Interviewer: What surface of Streptomyces ferritin does this minibinder cover?

Designer: A mostly helical patch, where exposed leucine and isoleucine side chains lie among acidic residues.

Interviewer: The target sequence is: MTTILDKKALDVTGEALQGALVDLLDLSLQGKQAHWNLTGPLFRELHLQLDKMVKLARGHADTLAERAAALGVSPDGRAKTIAANSPLPDIGPGKISDQKVIDDVTDMLEKASARMRQRVADTDDTDLITQDLLITATQDLEQQAWFFRSHRIS

The 94-residue starting binder is: MSYPSKLYDLDKELGKDSKEYQKILEEFVKYKGKMYKKRTKKAKIQVEKLEKIKDKDPEAKELYLKYKNIYDRNKKLYKKMKKEHPELVKKYVN

Backbone model:
Amino acid sequence: MTTILDKKALDVTGEALQGALVDLLDLSLQGKQAHWNLTGPLFRELHLQLDKMVKLARGHADTLAERAAALGVSPDGRAKTIAANSPLPDIGPGKISDQKVIDDVTDMLEKASARMRQRVADTDDTDLITQDLLITATQDLEQQAWFFRSHRIS
Amino acid sequence: MSYPSKLYDLDKELGKDSKEYQKILEEFVKYKGKMYKKRTKKAKIQVEKLEKIKDKDPEAKELYLKYKNIYDRNKKLYKKMKKEHPELVKKYVN
């Protein structure tokens, strides 16, 4: 399907899609890192919740990459690109406690969500169809942030 | 995003009179209300343009259906919000 966007709208829309793709792919990689290295009393619940988050992130990444391709913008999901461009906090290597997973994954999701809200704003006048996809991804990320934050013991 | 679930939980835990519930409700109306209103208006423009040619062009028909879906969903959500929270919509959205 041919979408008619002027050059500036296409550049803004493509940049939003690419940035979201990088953030979502990084979230999926770091979610699995936490999933494999998690320890502590909340192990079973967080082990399962992290995989749900990863599945969500990967689904949205695929949807946004396919939208970029449909607009004639080549998506770039290579590991080198993610490492160079993702601003999400790094949970680091090695064993990680359930409490630190809760804190770090919540922070990661909140940063990704804030960046998504900016992309929703950026696409307000460029591509309503892309904006719809970004809104849906934002909604899911914010729900995941709420789920992880709800495990905090204050 | 999951504002309805958040509000439901806060109502059950703290009640609708709580500062926590009211803060989230205001956030919901301000952010989502503006979004629903604006997207309804923008989608309507595209629906009206494409309606003129959708029966003549299969690509236009496909695009029309996408914008129609966006329009219908956002219009319904905006209408519901105005019905349920008229004073907050007046304060933050209009």
């Amino acid at each position: 399907m041919t979408t008619i966007l002027d050059k500036k709208a296409l550049d803004v829309t493509g940049e939003a899609l690419q940035g979201a793709l990088v953030d979502l792919l990084d979230l999926s990689l770091q979610g699995k890192q936490a999933h494999w290295n998690l320890t502590g009393p909340l192990f079973r619940e967080l082990h399962l919740q992290l995989d749900k988050m990863v599945k969500l992130a990967r689904g949205h990444a695929d949807t946004l990459a396919e939208r970029a391709a449909a607009l004639g913008v080549s998506p770039d999901g290579r590991a080198k690109t993610i490492a160079a461009n993702s601003p999400l906090p790094d949970i680091g290597p090695g064993k990680i406690s359930d409490q630190k997973v809760i804190d770090d994954v919540t922070d990661m999701l909140e940063k990704a969500s804030a960046r998504m809200r900016q992309r929703v704003a950026d696409t307000d006048d460029t591509d309503l169809i892309t904006q719809d996809l970004l809104i849906t991804a934002t909604q899911d990320l914010e729900q995941q942030a709420w789920f992880f934050r709800s495990h905090r013991i204050s | 995003m999951s504002y309805p679930s958040k509000l439901y939980d806060l109502d059950k835990e703290l009640g609708k009179d709580s500062k926590e519930y009211q803060k989230i409700l205001e956030e919901f109306v301000k952010y989502k209300g503006k979004m629903y209103k604006k997207r309804t208006k923008k989608a309507k423009i595209q629906v009206e343009k494409l309606e003129k040619i959708k029966d003549k062009d299969p690509e236009a028909k496909e695009l029309y259906l996408k914008y129609k879906n966006i329009y219908d969903r956002n219009k319904k959500l905006y209408k519901k919000m105005k019905k349920e929270h008229p004073e907050l919509v007046k304060k933050y959205v209009n």

How do they meet?

Designer: Binder helices 2 and 3 cover target L128, I129 and I135, while their lysines and arginines pair with target D124, D125 and D132. All structures and outcomes here are computed, not measured, and may be mistaken.

Interviewer: How do the binder swaps K42N and L63M affect the favourability of binding?

Designer: It drops sharply in the prediction, leaving no reliable pose. In helix 2, K42 forms salt bridges with target D124 and D125, hydrogen-bonds to the D124 backbone and rests against L128. Short, neutral asparagine probably cannot replace it, although L63M, at the fringe of the interface in helix 3, may contribute.

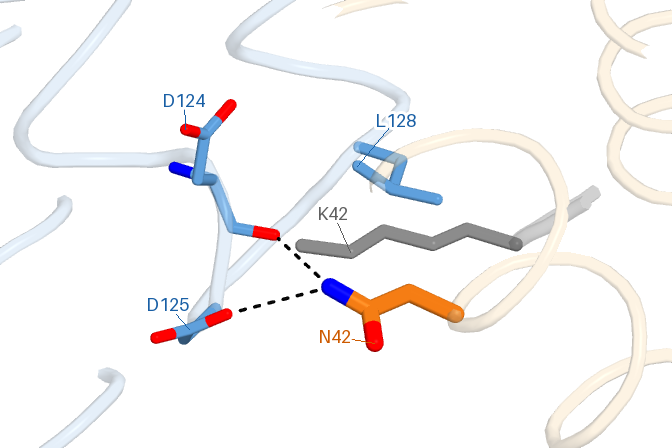
K42N beside target D124, D125 and L128, with the old side chain gray, the new one orange and target residues blue. Here and below, any dashes link polar atoms that lie close in one sampled model; the discussion ignores those that don't recur across predictions.

Interviewer: Which way does affinity move with M1R?

Designer: Steeply downward, as modelled. Binder M1, in a loop, hydrogen-bonds to target E142 through its backbone. Arginine could do the same, so that contact doesn't explain the loss.

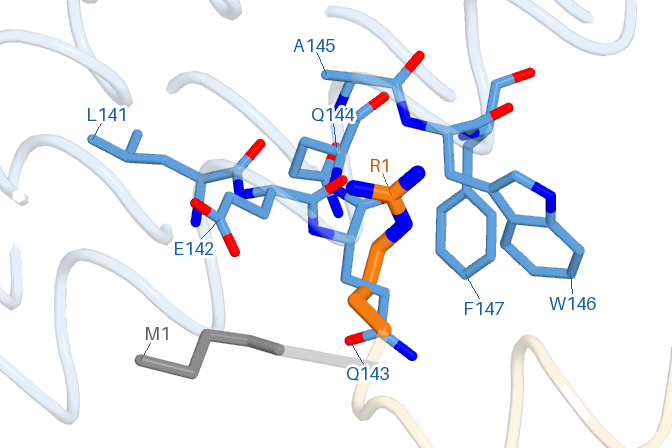
M1R overlaid on the earlier pose, near target E142, Q143 and W146.

Interviewer: What do K38H and I70K do to affinity?

Designer: They lower predicted affinity greatly. Binder K38, in helix 2, pairs with target D124, and I70, in helix 3, nestles against target L128, I129 and D132. The design may suffer from losing a salt bridge, putting charge against a greasy patch, or both.

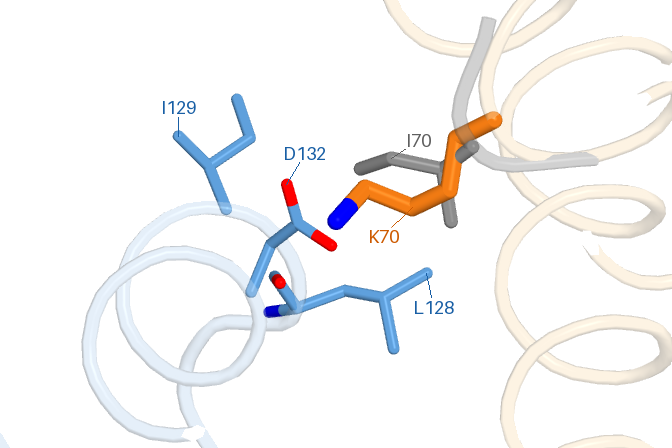
I70K overlaid on the earlier pose, with target L128, I129 and D132.

Interviewer: Any binding benefit from K38F with I70R?

Designer: None; the pair is a large predicted liability. Phenylalanine cannot form a salt bridge with target D124, and arginine again brings charge to a hydrophobic contact. Either could be responsible.

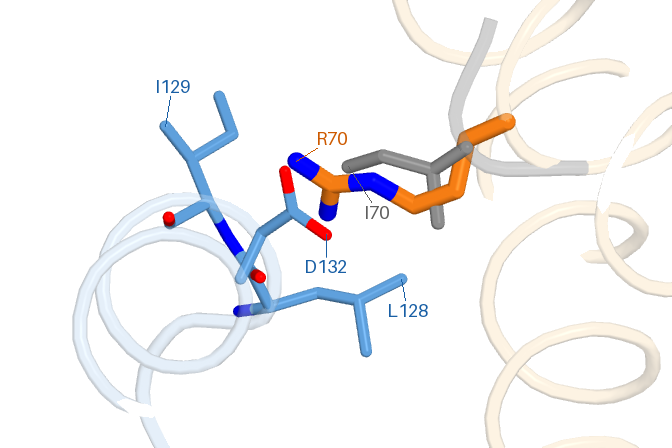
I70R overlaid on the earlier pose, with target L128, I129 and D132.

Interviewer: Does S5H improve binding, or is it a liability?

Designer: It improves predicted binding, and this design becomes the running best. Serine at this helix 1 position has no lasting contact, whereas histidine lies against target Q143 and W146. Its larger ring plausibly spans a gap that serine cannot. Binder L63 also gains contact with target T3.

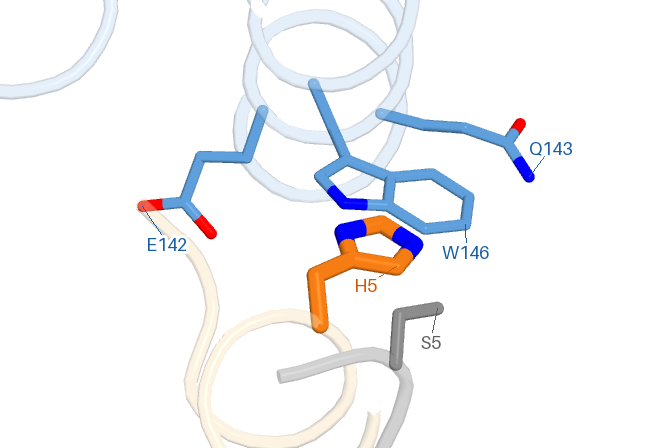
S5H near target E142, Q143 and W146, with the old binder overlaid on the new pose.

Interviewer: Would M35L with K66I hurt the binder's grip?

Designer: Yes, it is expected to weaken severely. Binder M35, in helix 2, only grazes target V120 and I135. K66, in helix 3, leans on target I129 but sits near the like charge of target R67. Removing that repulsion might seem helpful, so the contacts offer no clear explanation.

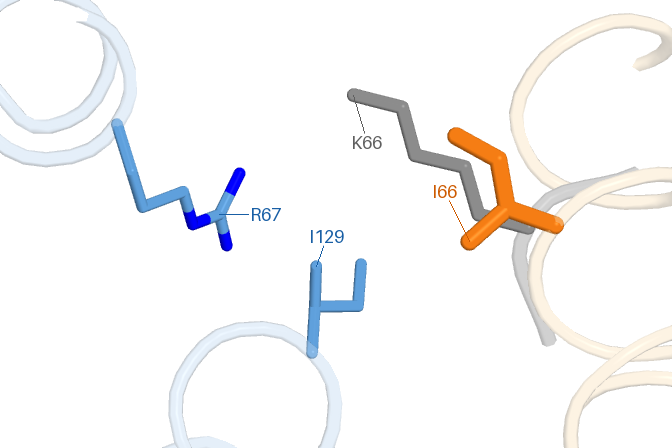
K66I beside target R67 and I129.

Interviewer: How is the favourability of binding affected by E59K?

Designer: It goes far down in the prediction. Binder E59, in helix 3, merely brushes target M1. Reversing its charge might disturb the local electrostatics, but so faint a contact doesn't account for the result.

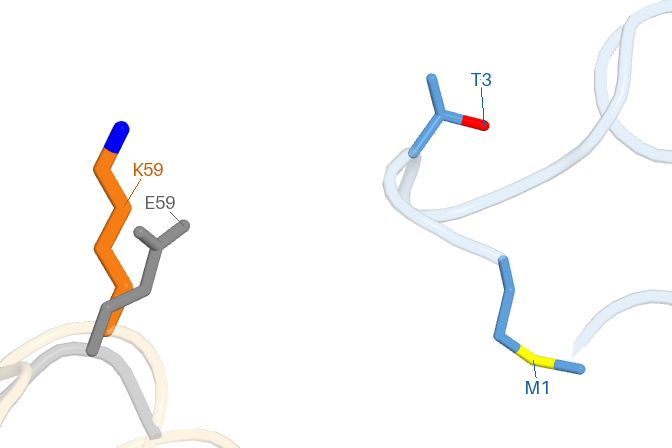
E59K near target M1 and T3.

Interviewer: Where does affinity move with Y67R and I70R?

Designer: Sharply downward, with no dependable pose predicted. Both helix 3 residues cover target L128 and I129. Arginines probably make a poor substitute for that nonpolar cover, though their separate effects are unknown.

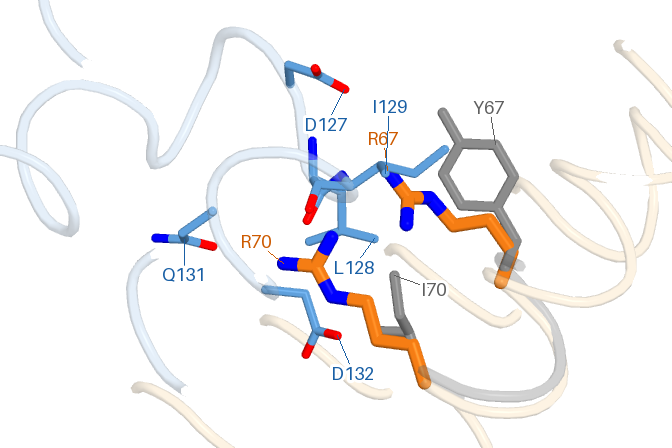
Y67R and I70R overlaid on the earlier pose, near target L128, I129 and D132.

Interviewer: What does K34R do to affinity?

Designer: Nothing meaningful; predicted affinity holds steady. Neither side chain keeps contact with the target from this helix 2 position, and the charge is unchanged. The running best retains K34.

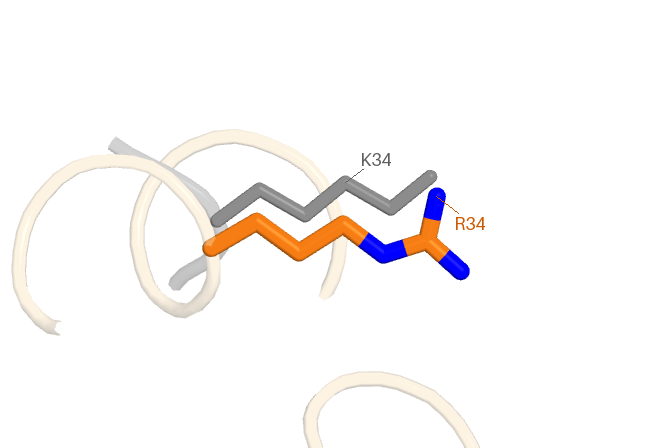
K34R, with no target residue close enough to be drawn.

Interviewer: Is there any benefit from K42R and A43Y?

Designer: None, and the computed penalty is large. Arginine keeps the charge of binder K42 but may not reproduce its fit at target D124 and D125. Next door, A43 just reaches target L128, where a bulky tyrosine could crowd the interface.

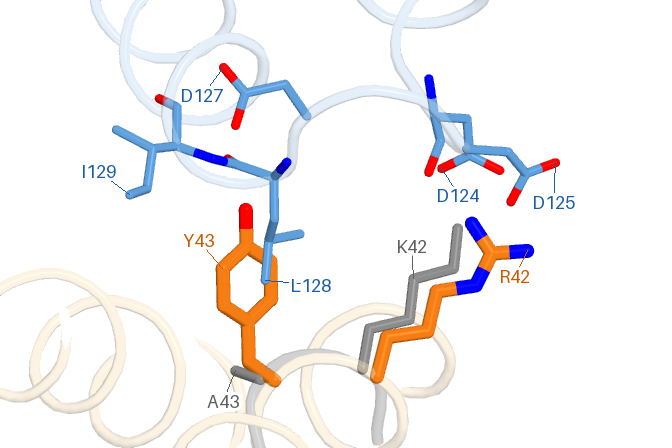
K42R and A43Y overlaid on the earlier pose, near target D124, D125 and L128.

Interviewer: Are H5E and I70R an improvement or a liability?

Designer: A major liability, as predicted. H5E removes the ring lying against target Q143 and W146, while I70R puts charge beside target L128 and I129. Separate parts of the interface may be suffering at once.

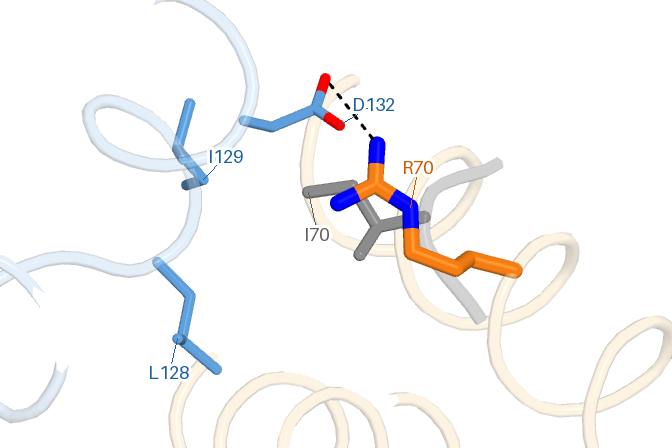
I70R beside target L128, I129 and D132.

Interviewer: Would R39M with E51D hurt the grip?

Designer: No, the modelled grip improves, and both helix 2 swaps join S5H in the running best. Methionine gives up arginine's salt bridge to target D132 and hydrogen bond to Q131, but still fits against L128, D132 and I135. Binder K42 gains contact with target L128 and a hydrogen bond to Q131, losing its bridge to D125. A nonpolar side chain may suit this partly greasy spot, though an effect of E51D, which makes no lasting contact, can't be excluded.

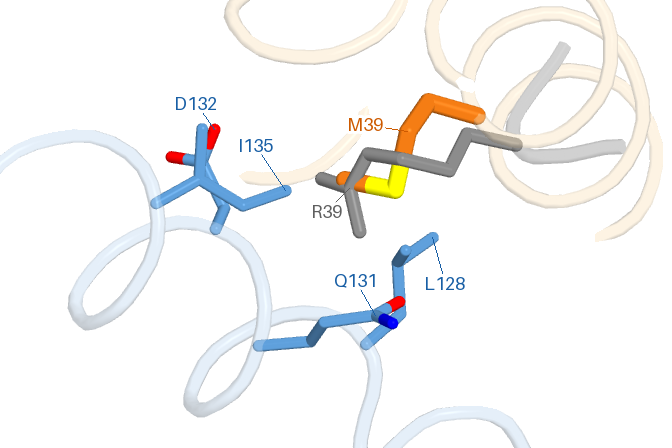
R39M among target L128, Q131, D132 and I135.

Interviewer: How do K38R and D57F affect the favourability of binding?

Designer: It goes down in the prediction. Binder R38 keeps the salt bridge to target D124 and adds D125, while loop residue 57 loses its faint touch on target M1. The contacts don't settle the cause, but an extra salt bridge evidently guarantees nothing.

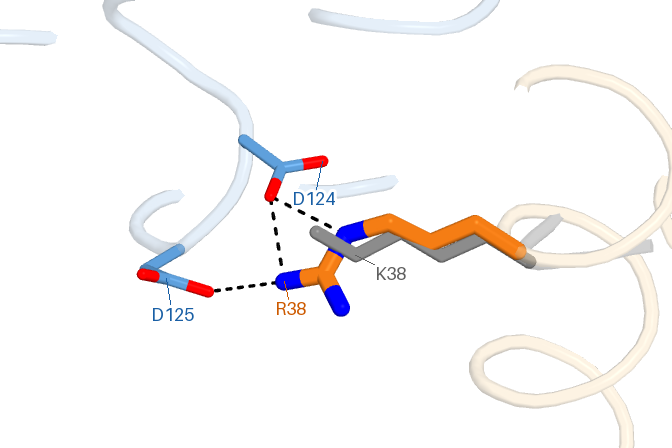
K38R beside target D124 and D125.

Interviewer: Which direction does affinity take with K38R and K42F?

Designer: Far downward, as computed. Phenylalanine cannot supply the salt bridge or hydrogen bonds that binder K42 offers target D124 and Q131. That is a plausible cause, though K38R may share the blame.

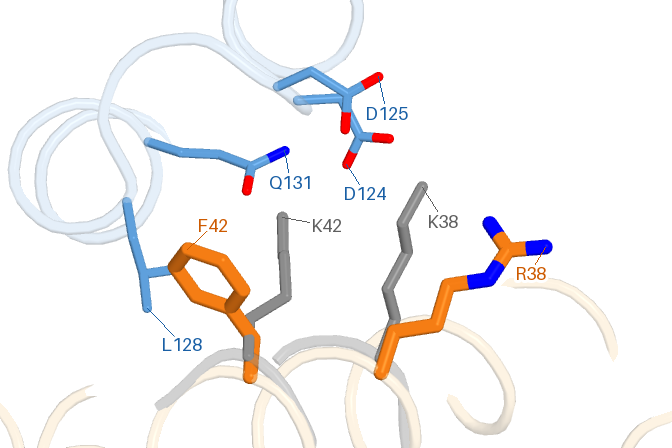
K38R and K42F overlaid on the earlier pose, near target D124, D125, L128 and Q131.

Interviewer: What do M35L and K41E do to affinity?

Designer: They raise predicted affinity, and both enter the running best. Leucine rests on target I135 as methionine does, and binder M39 gains contact with target Q131. Binder residue 41, also in helix 2, has no stable contact either way, and neither swap can take sole credit. Leucine's acceptance here casts suspicion on K66I in the earlier pairing, although the surrounding sequence differs.

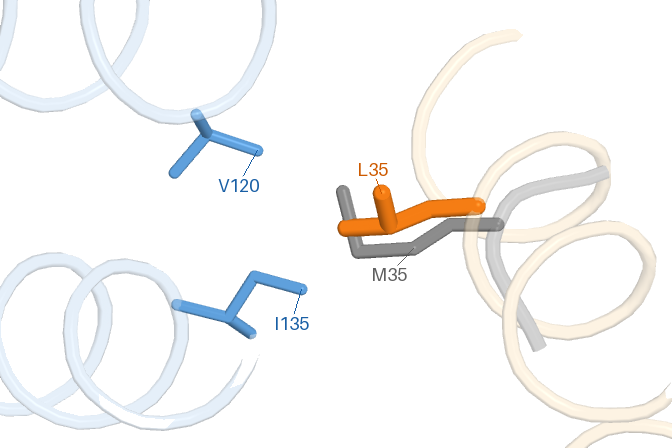
M35L beside target V120 and I135.

Interviewer: Any benefit from Y3F and D9G?

Designer: None; they are a predicted liability. In the running best, these helix 1 residues both touch and hydrogen-bond to the target, Y3 at R117 and D9 at W146. Neither replacement holds on, and binder M1 and S2 also lose contacts around target R117 and E142. The missing polar groups may matter, and glycine may loosen the helix.

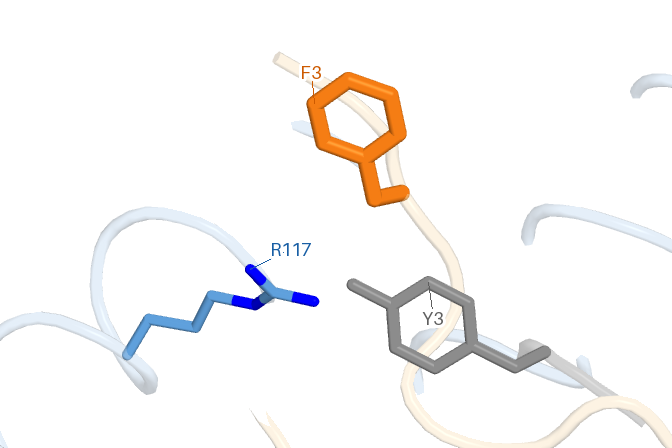
Y3F near target R117, with the old binder overlaid on the new pose.

Interviewer: Does Y3F with K42E help binding or harm it?

Designer: It harms predicted binding greatly, and no convincing pose remains. Besides removing the tyrosine hydroxyl near target R117, it puts a negative charge beside target D124, probably turning attraction into repulsion.

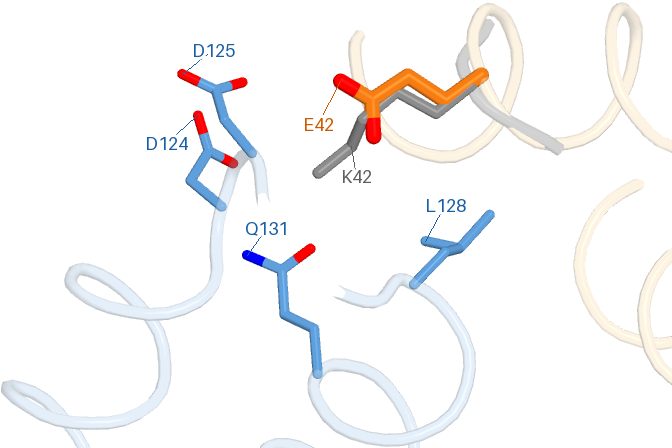
K42E overlaid on the earlier pose, near target D124, D125, L128 and Q131.

Interviewer: Which design is best overall?

Designer: The one carrying S5H, M35L, R39M, K41E and E51D. It is predicted to bind far better than the start, with a confidently modelled interface.

Its sequence is: MSYPHKLYDLDKELGKDSKEYQKILEEFVKYKGKLYKKMTEKAKIQVEKLDKIKDKDPEAKELYLKYKNIYDRNKKLYKKMKKEHPELVKKYVN

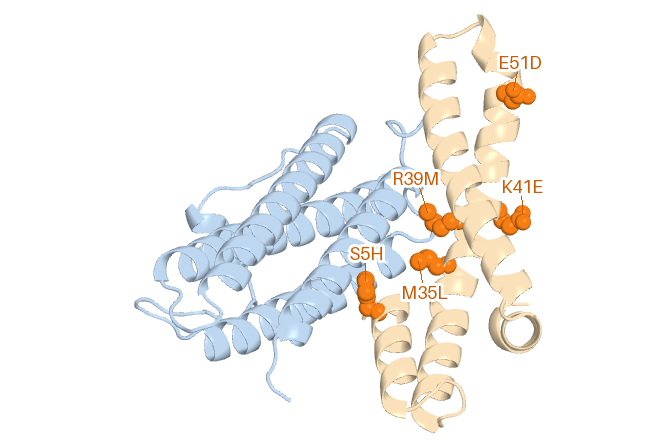
The final complex, with the target pale blue, the binder pale orange and side chains that differ from the start as orange spheres.

Interviewer: What does this target want from a binder?

Designer: The predictions favour a largely nonpolar centre, with binder L35, M39, Y67 and I70 covering target L128, I129 and I135. Around it they favour positive partners for the acids: binder K38 and K42 for target D124, and binder R73 for target D132. Helix 1 extends the interface, with the H5 ring against target Q143 and W146, and the hydrogen-bonding side chains of binder Y3 and D9 at target R117 and W146.

They argue against putting charge at binder positions 67 and 70, replacing K42, or stripping the polar groups from Y3 and D9, though all that evidence comes from paired swaps. They also disfavour M1R and E59K individually, so positive charge appears useful at particular sites facing the target's acids and risky to add elsewhere.